The starting design is an 89-residue helical minibinder that lays its first two helices, and the loop between them, against a type 4 pilus biogenesis protein from Neisseriaceae.

Target sequence: MMTTPDAPAKTLFLKIEDQAMLYHCYMPFLTHGGLFVPTEDLPDLGDEVFLSVEIGGENHVLPVRAAWINPARTSAQRPRGVGLAFGTQEACQKLKSLIEAELGNDIRSDRLTFTL

Starting design: QEYFEIIMDKVEKFLHRIRRKIINHINVNDEVMAFFSKKKEELVEKIQKKFGKGVSDKELKKVIDEIDEEIKKIEKKINKLIKKKKKKQ

Backbone model:
């Protein structure tokens, strides 16, 4: 939720087309979970923005905070983009539960993701 | 020779080591992760700057040692934070 009414809301967009992409984008190590968005439009760490994410044909819009930056291309496995931390809001916690149910034990896998 | 790619491979291996250490500590503090992201960004930027100026074969060992030292410093801080969280769990 934006705390200053005079700042324009910024929304980042993500479409997750399959479970492999969901795995690569999900950030289970954040306090309330999070999602990585490949984008050239990088916020600063700590910035509060909105995330519009489509998973399984359903769209979710939620407030998030930038918690991880992949700035320049470092490898094909780590595209430029931003990791967005979920908060305690209902929309965030619902999405976290949905993602973790879909991924199951993969959230503890040591396979590489887009972030960590 | 792709000296930049050799150095960036060290960064990749470092990130993988950190993932292995935290995989059973899901819900590590967001501030710790932002700290780590900032230190990783600073490290990558330093590497890019060094290779933007060019690195000779003679300078390569010195650059590698400097980057290894920075990685060790960051990893030591992360390891300390991970151990503190483990004890409280």
């Amino acid at each position: 939720m934006m705390t200053t009414p005079d700042a324009p809301a910024k929304t980042l967009f993500l479409k997750i087309e399959d479970q492999a992409m969901l795995y690569h984008c999900y950030m289970p190590f954040l306090t309330h979970g999070g999602l990585f968005v490949p984008t050239e439009d990088l916020p600063d760490l700590g910035d509060e923005v909105f995330l519009s994410v489509e998973i399984g044909g359903e769209n979710h819009v939620l407030p998030v905070r930038a918690a991880w930056i992949n700035p320049a291309r470092t490898s094909a496995q780590r595209p430029r983009g931003v990791g967005l931390a979920f908060g305690t809001q209902e929309a965030c916690q619902k999405l976290k539960s949905l993602i973790e149910a879909e991924l199951g034990n993969d959230i503890r896998s040591d396979r590489l993701t887009f972030t960590l | 020779q792709e000296y930049f790619e050799i150095i960036m491979d060290k960064v990749e291996k470092f990130l993988h080591r950190i993932r292995r250490k935290i995989i059973n500590h899901i819900n590590v503090n967001d501030e710790v992760m932002a700290f780590f992201s900032k230190k990783k960004e600073e490290l990558v930027e330093k590497i890019q700057k060094k290779f933007g100026k060019g690195v000779s074969d003679k300078e390569l060992k010195k650059v590698i040692d400097e980057i290894d030292e920075e990685i060790k410093k960051i990893e030591k801080k992360i390891n300390k934070l991970i151990k503190k969280k483990k004890k409280k769990q």

Helix 1 runs along the target's C-terminal stretch, with binder Arg19 hydrogen bonding to the backbone of Ser109, Arg111 and Leu116. The connecting loop pairs with the backbone of target Phe29. Helix 2 crosses target Leu30 and Thr31, then follows the strand carrying Trp68 and Ile69. All structures and binding effects here are computed predictions, not experimental findings.

The first candidate carries the mutation K40Y, and predicted binding is improved. In helix 2, Lys40 lies against target Trp68 and hydrogen bonds to Asn70 and the Ile69 backbone. Tyrosine gives up those bonds but keeps Trp68 and reaches target Pro71, as does binder Val44. A ring probably suits this aromatic and proline surface better than a flexible, charged chain. This design becomes the template, the best so far, on which further mutations are made.

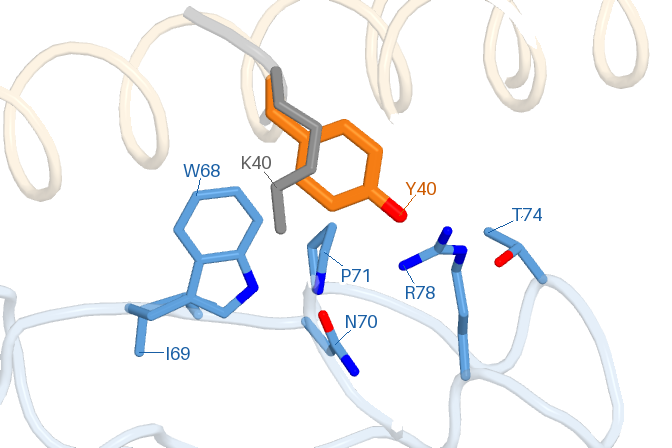
K40Y near target Trp68, Ile69, Asn70 and Pro71, with the old side chain gray, the new one orange and target residues blue. Dashes in these pictures mark polar contacts in a single prediction; the text counts only contacts that most of the models share.

With S37F, the modelled interaction gets much weaker. Ser37, a turn earlier in helix 2, touches target Leu45 and Trp68 and hydrogen bonds to the Ile69 backbone. Phenylalanine finds target Phe29, Leu30 and Ala67, but the bond disappears and binder Met33 loses Trp68 and Leu116. The ring seems to crowd out its neighbour, and the template keeps serine.

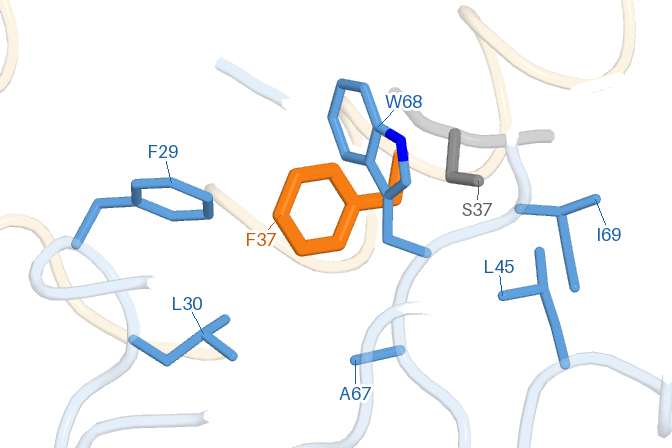
S37F among target Phe29, Leu30, Ala67, Trp68 and Ile69.

M8I and S37D together are predicted to be severely damaging. The model cannot place this binder reliably, so there are no new contacts to interpret. Aspartate may sit badly beside the target's Ile69 backbone carbonyl, but the helix 1 change at Met8, which normally touches target Thr74, could also contribute. Neither is kept.

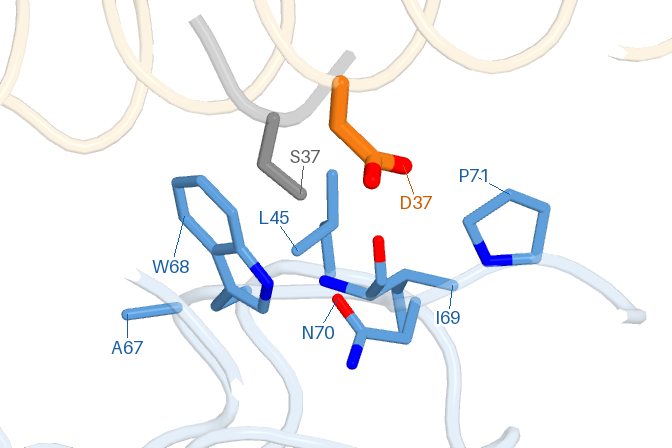
S37D with target Leu45, Trp68 and Ile69.

K49R leaves predicted binding essentially unchanged. Neither lysine nor arginine at this helix 2 position holds a lasting contact with the target. A new hydrogen bond from binder Gln48 to the backbone of target Ala72 brings no evident benefit, and the template stands.

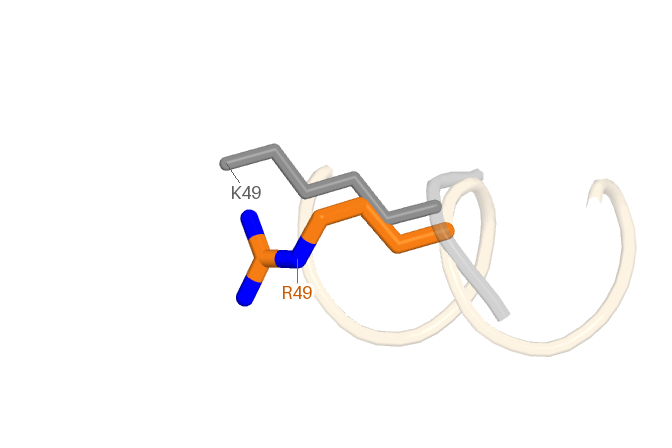
K49R, with no target residue near enough to draw.

The next candidate combines I22F and N29S, and the modelled interaction gets stronger. In helix 1, Ile22 touches only target Phe29 in the template, whereas phenylalanine spans both Phe29 and Leu116. In the loop, Asn29 merely grazes target Thr31, while Ser29 makes a backbone-to-backbone hydrogen bond with Phe29. Binder Arg19 also recovers a bond to target Tyr23 that was present at the start. Fuller hydrophobic packing and a better seated loop are both plausible causes, and the two mutations enter the template together.

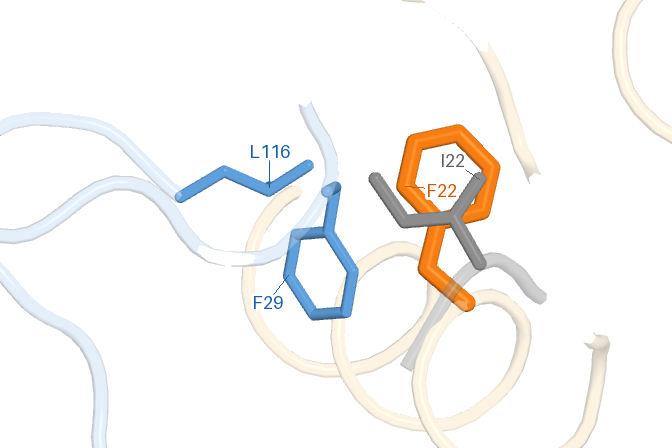
I22F beside target Phe29 and Leu116.

E41Q is predicted to be tolerated, without gain. Glutamate and glutamine both rest on target Ile69 from helix 2, which suggests that the negative charge matters little here. Glu41 stays.

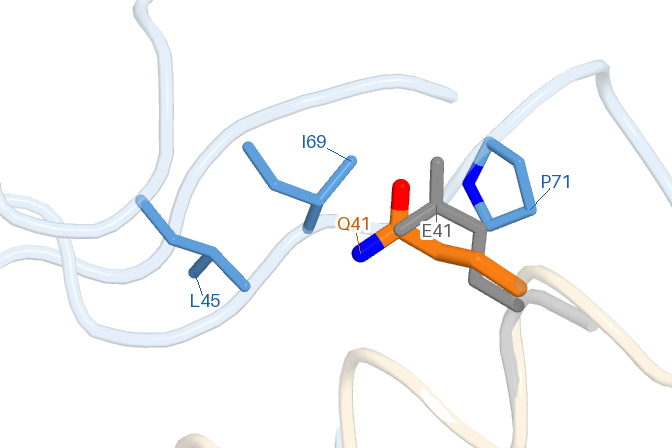
E41Q near target Leu45, Ile69 and Pro71.

After M33R, predicted binding is sharply reduced. Met33 reaches from helix 2 into a hydrophobic cluster of target Phe29, Leu30, Trp68 and Leu116. Arginine keeps the first two and adds hydrogen bonds to Thr31 and the Phe29 backbone, but abandons Trp68 and Leu116. Those bonds apparently cannot pay for lost packing and a charge in so nonpolar a site, so methionine remains.

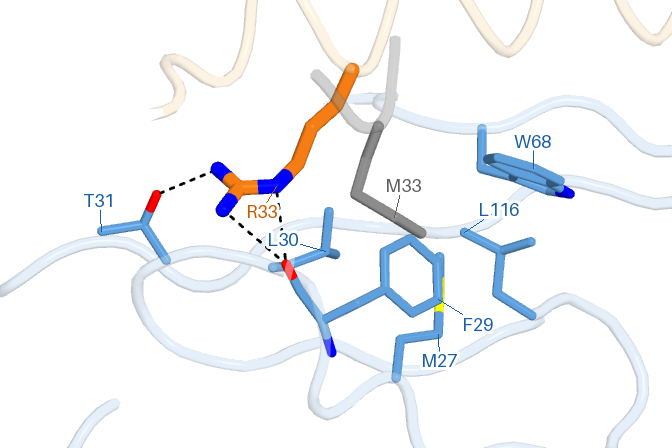
M33R amid target Phe29, Leu30, Thr31, Trp68 and Leu116.

D30K makes no appreciable difference to predicted binding. Asp30, at the start of helix 2, hydrogen bonds with target Thr31 through both side chain and backbone. Lysine instead lies against target Ala85 and Arg65, despite the like charge of the latter. The backbone of binder Val28 takes over the bonding to Thr31, which may offset the loss. The template retains Asp30.

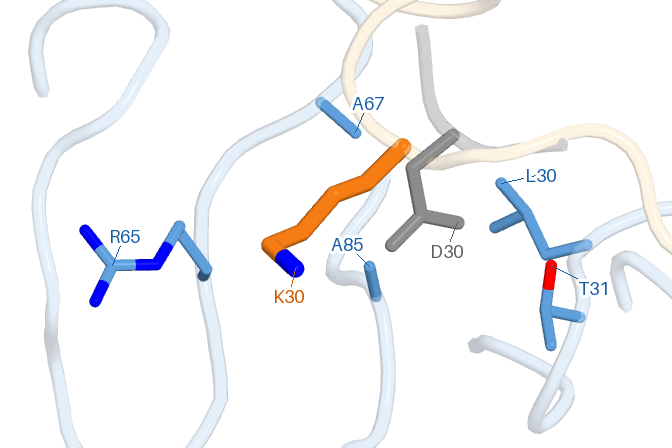
D30K with target Thr31, Arg65 and Ala85.

When H16R is paired with M33F, the modelled interaction gets weaker. In helix 1, His16 touches target Leu112 and bonds to the Asp110 backbone, and arginine trades both for a salt bridge with Asp110. Phe33 keeps all of methionine's partners and adds target Met27, yet binder Arg19 and Ile23 lose their packing against Asp110. The rigid ring may shift the helices, but either mutation could be responsible, and both are dropped.

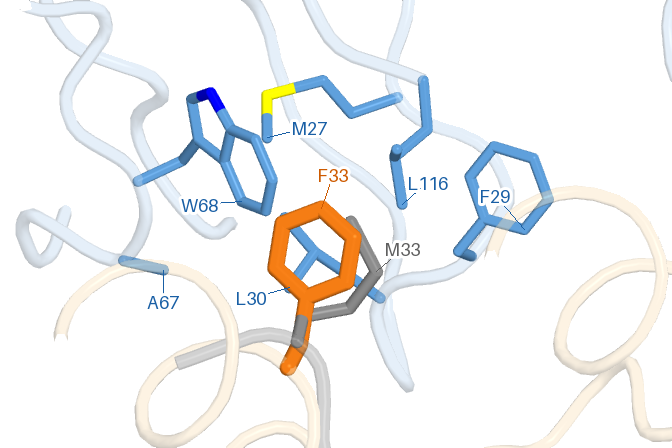
M33F among target Met27, Phe29, Leu30, Trp68 and Leu116.

R19W with E41R is predicted to be highly damaging. Trp19 still lies against target Phe29, Asp110 and Leu116, but makes none of arginine's hydrogen bonds to Tyr23 or to the backbone of Ser109, Arg111 and Leu116. Arg41 keeps target Ile69 and adds Pro71. The lost polar network is the likelier cause, although the mutations are not separated here. The template takes neither.

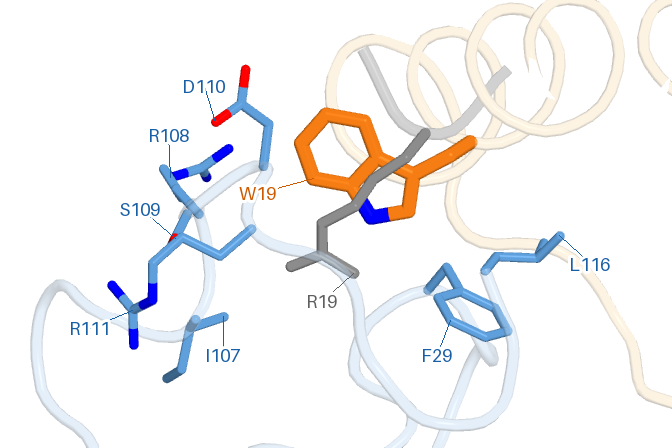
R19W against target Phe29, Ser109, Asp110, Arg111 and Leu116.

Predicted binding is reduced for the candidate carrying M8Q and D30N. Gln8 only brushes target Thr74, where methionine packs, and Asn30 loses aspartate's bonds to target Thr31. Binder Val28 again picks up Thr31, while helix 1 loses contacts with target Tyr23, Leu112 and Leu116. Since lysine is tolerated at position 30, losing aspartate is not a sufficient explanation by itself. The pair is set aside.

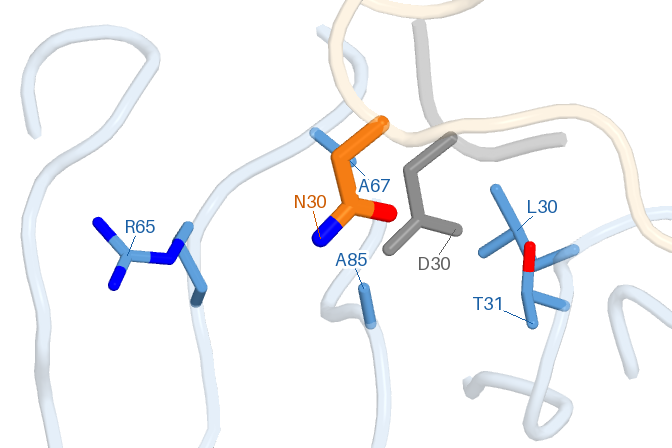
D30N near target Leu30, Thr31, Arg65, Ala67 and Ala85.

S37F returns, now on the template containing Phe22 and Ser29, and predicted binding is again greatly reduced. This time the ring touches only target Trp68. The bond to the Ile69 backbone goes, binder Met33 loses target Leu30, and binder Asp30 loses part of its bonding to Thr31. In both backgrounds, bulk here seems to unseat the start of helix 2, so Ser37 stays.

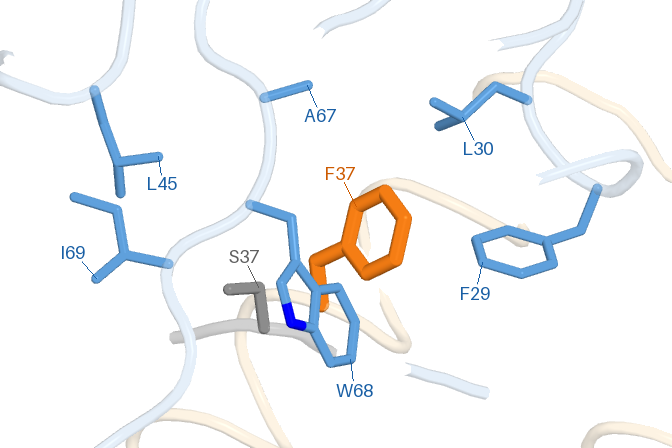
S37F with target Leu30, Trp68 and Ile69.

L15K makes the modelled interaction far weaker. From helix 1, Leu15 nestles against target Arg78, Leu112 and Leu116. Lysine loses that packing and puts a positive charge close to Arg78, gaining only a hydrogen bond to the backbone of target Thr115. Repulsion and lost hydrophobic contact probably both count, and leucine is retained.

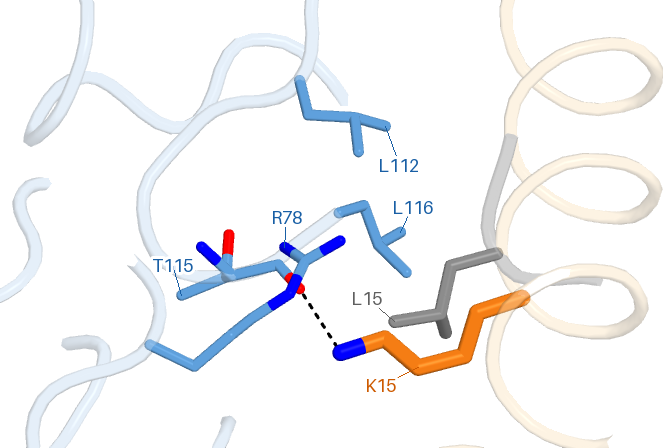
L15K near target Arg78, Leu112, Thr115 and Leu116.

The loop mutations N27V and V28K are together predicted to be advantageous. Asn27 has no stable partner, and valine just skims target Pro28 and Phe29. Lys28 exchanges valine's packing on Phe29 for a hydrogen bond to the backbone of target Pro28. Farther off, binder Tyr40 gains a hydrogen bond to target Arg78, while binder Glu12 loses its salt bridge there. The new bonds may explain the gain, but neither mutation can claim it alone. Both join the template.

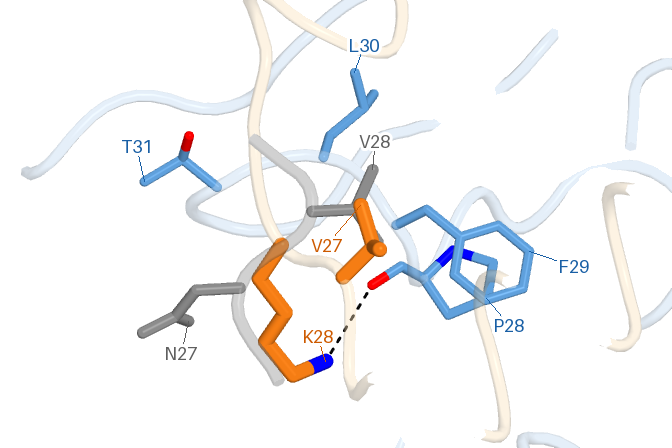
N27V and V28K beside target Pro28, Phe29, Leu30 and Thr31.

Combining L15W and R19Y reduces predicted binding substantially. Trp15 keeps target Arg78 and Leu116 and reaches Trp68 and Thr115, but loses Leu112. Tyr19 bonds to the backbone of target Asp110 and Arg111, a poor substitute, it seems, for arginine's wider network. Binder Arg20 also loses its salt bridge to Asp110. Two large rings may be more than this face of helix 1 can accommodate, and neither is adopted.

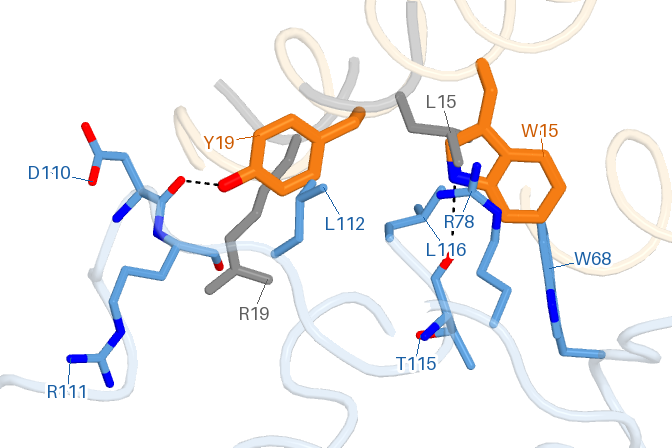
L15W and R19Y with target Trp68, Arg78, Asp110, Arg111, Thr115 and Leu116.

Predicted binding is about the same with Q48N. Gln48 of helix 2 makes only glancing contact with target Ala72 and Thr74, and the shorter asparagine grazes Ala72 alone. There is little to lose at this edge, and Gln48 remains.

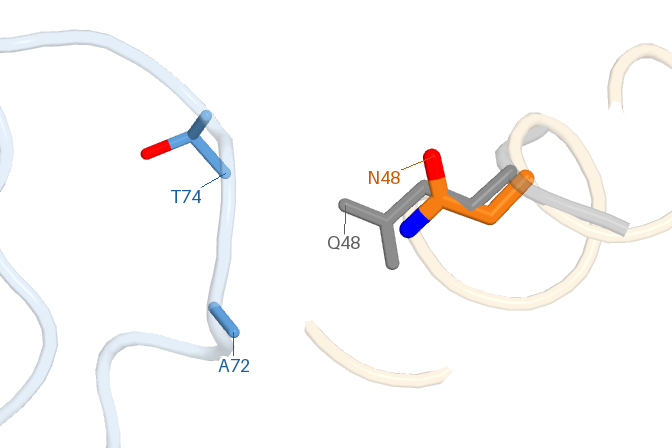
Q48N near target Ala72 and Thr74.

R19K together with K73E is predicted to be tolerated, with no clear change. Position 73, in helix 3, has no persistent target contact with either residue. Lys19 loses the bonds to target Tyr23 and Ile107 but preserves those to the backbone of Ser109, Arg111 and Leu116. A flexible, positively charged donor seems able to do the essential work that the aromatic replacements do not. The template is left as it is.

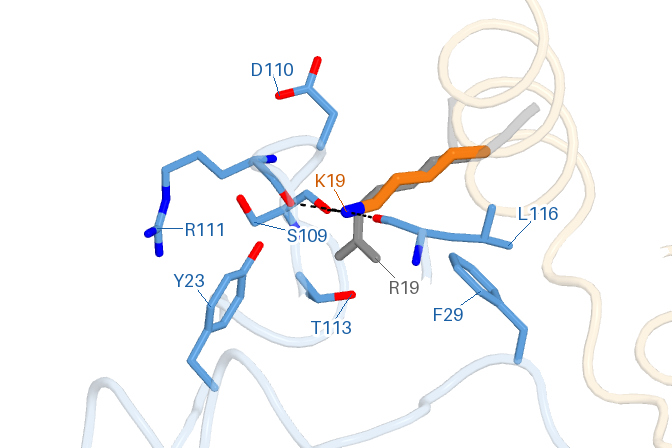
R19K with target Tyr23, Phe29, Ser109, Asp110, Arg111 and Leu116.

The best design overall carries I22F, N27V, V28K, N29S and K40Y. Its predicted binding is greatly improved over the start, and its interface is modelled with confidence.

Final design: QEYFEIIMDKVEKFLHRIRRKFINHIVKSDEVMAFFSKKYEELVEKIQKKFGKGVSDKELKKVIDEIDEEIKKIEKKINKLIKKKKKKQ

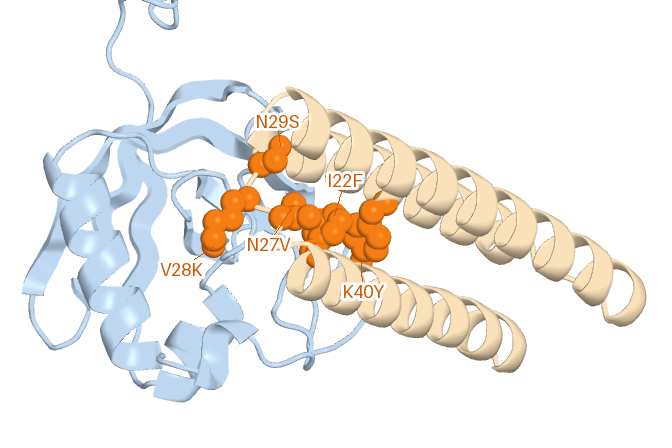
The final complex, with the target pale blue, the binder pale orange and side chains that differ from the start as orange spheres.

The predictions favor a binder that covers the target's hydrophobic Phe29, Leu30, Trp68 and Leu116 with well-fitted nonpolar side chains: leucine at binder position 15, phenylalanine at 22 and methionine at 33, with tyrosine at 40 against Trp68. Around that core, they favor hydrogen bonds to the target's backbone, from arginine or lysine at 19 to the C-terminal stretch, from a small serine at 37 to Ile69, and from the Val27, Lys28, Ser29 loop to Pro28 and Phe29. The support for position 22 and the loop comes from paired mutations. Binder positions 30, 41, 48, 49 and 73 accept at least some substitution. The predictions argue against positive charge at 15 or 33 and bulk at 37 and, less directly because other mutations came with them, against aspartate at 37 and aromatic rings at 19.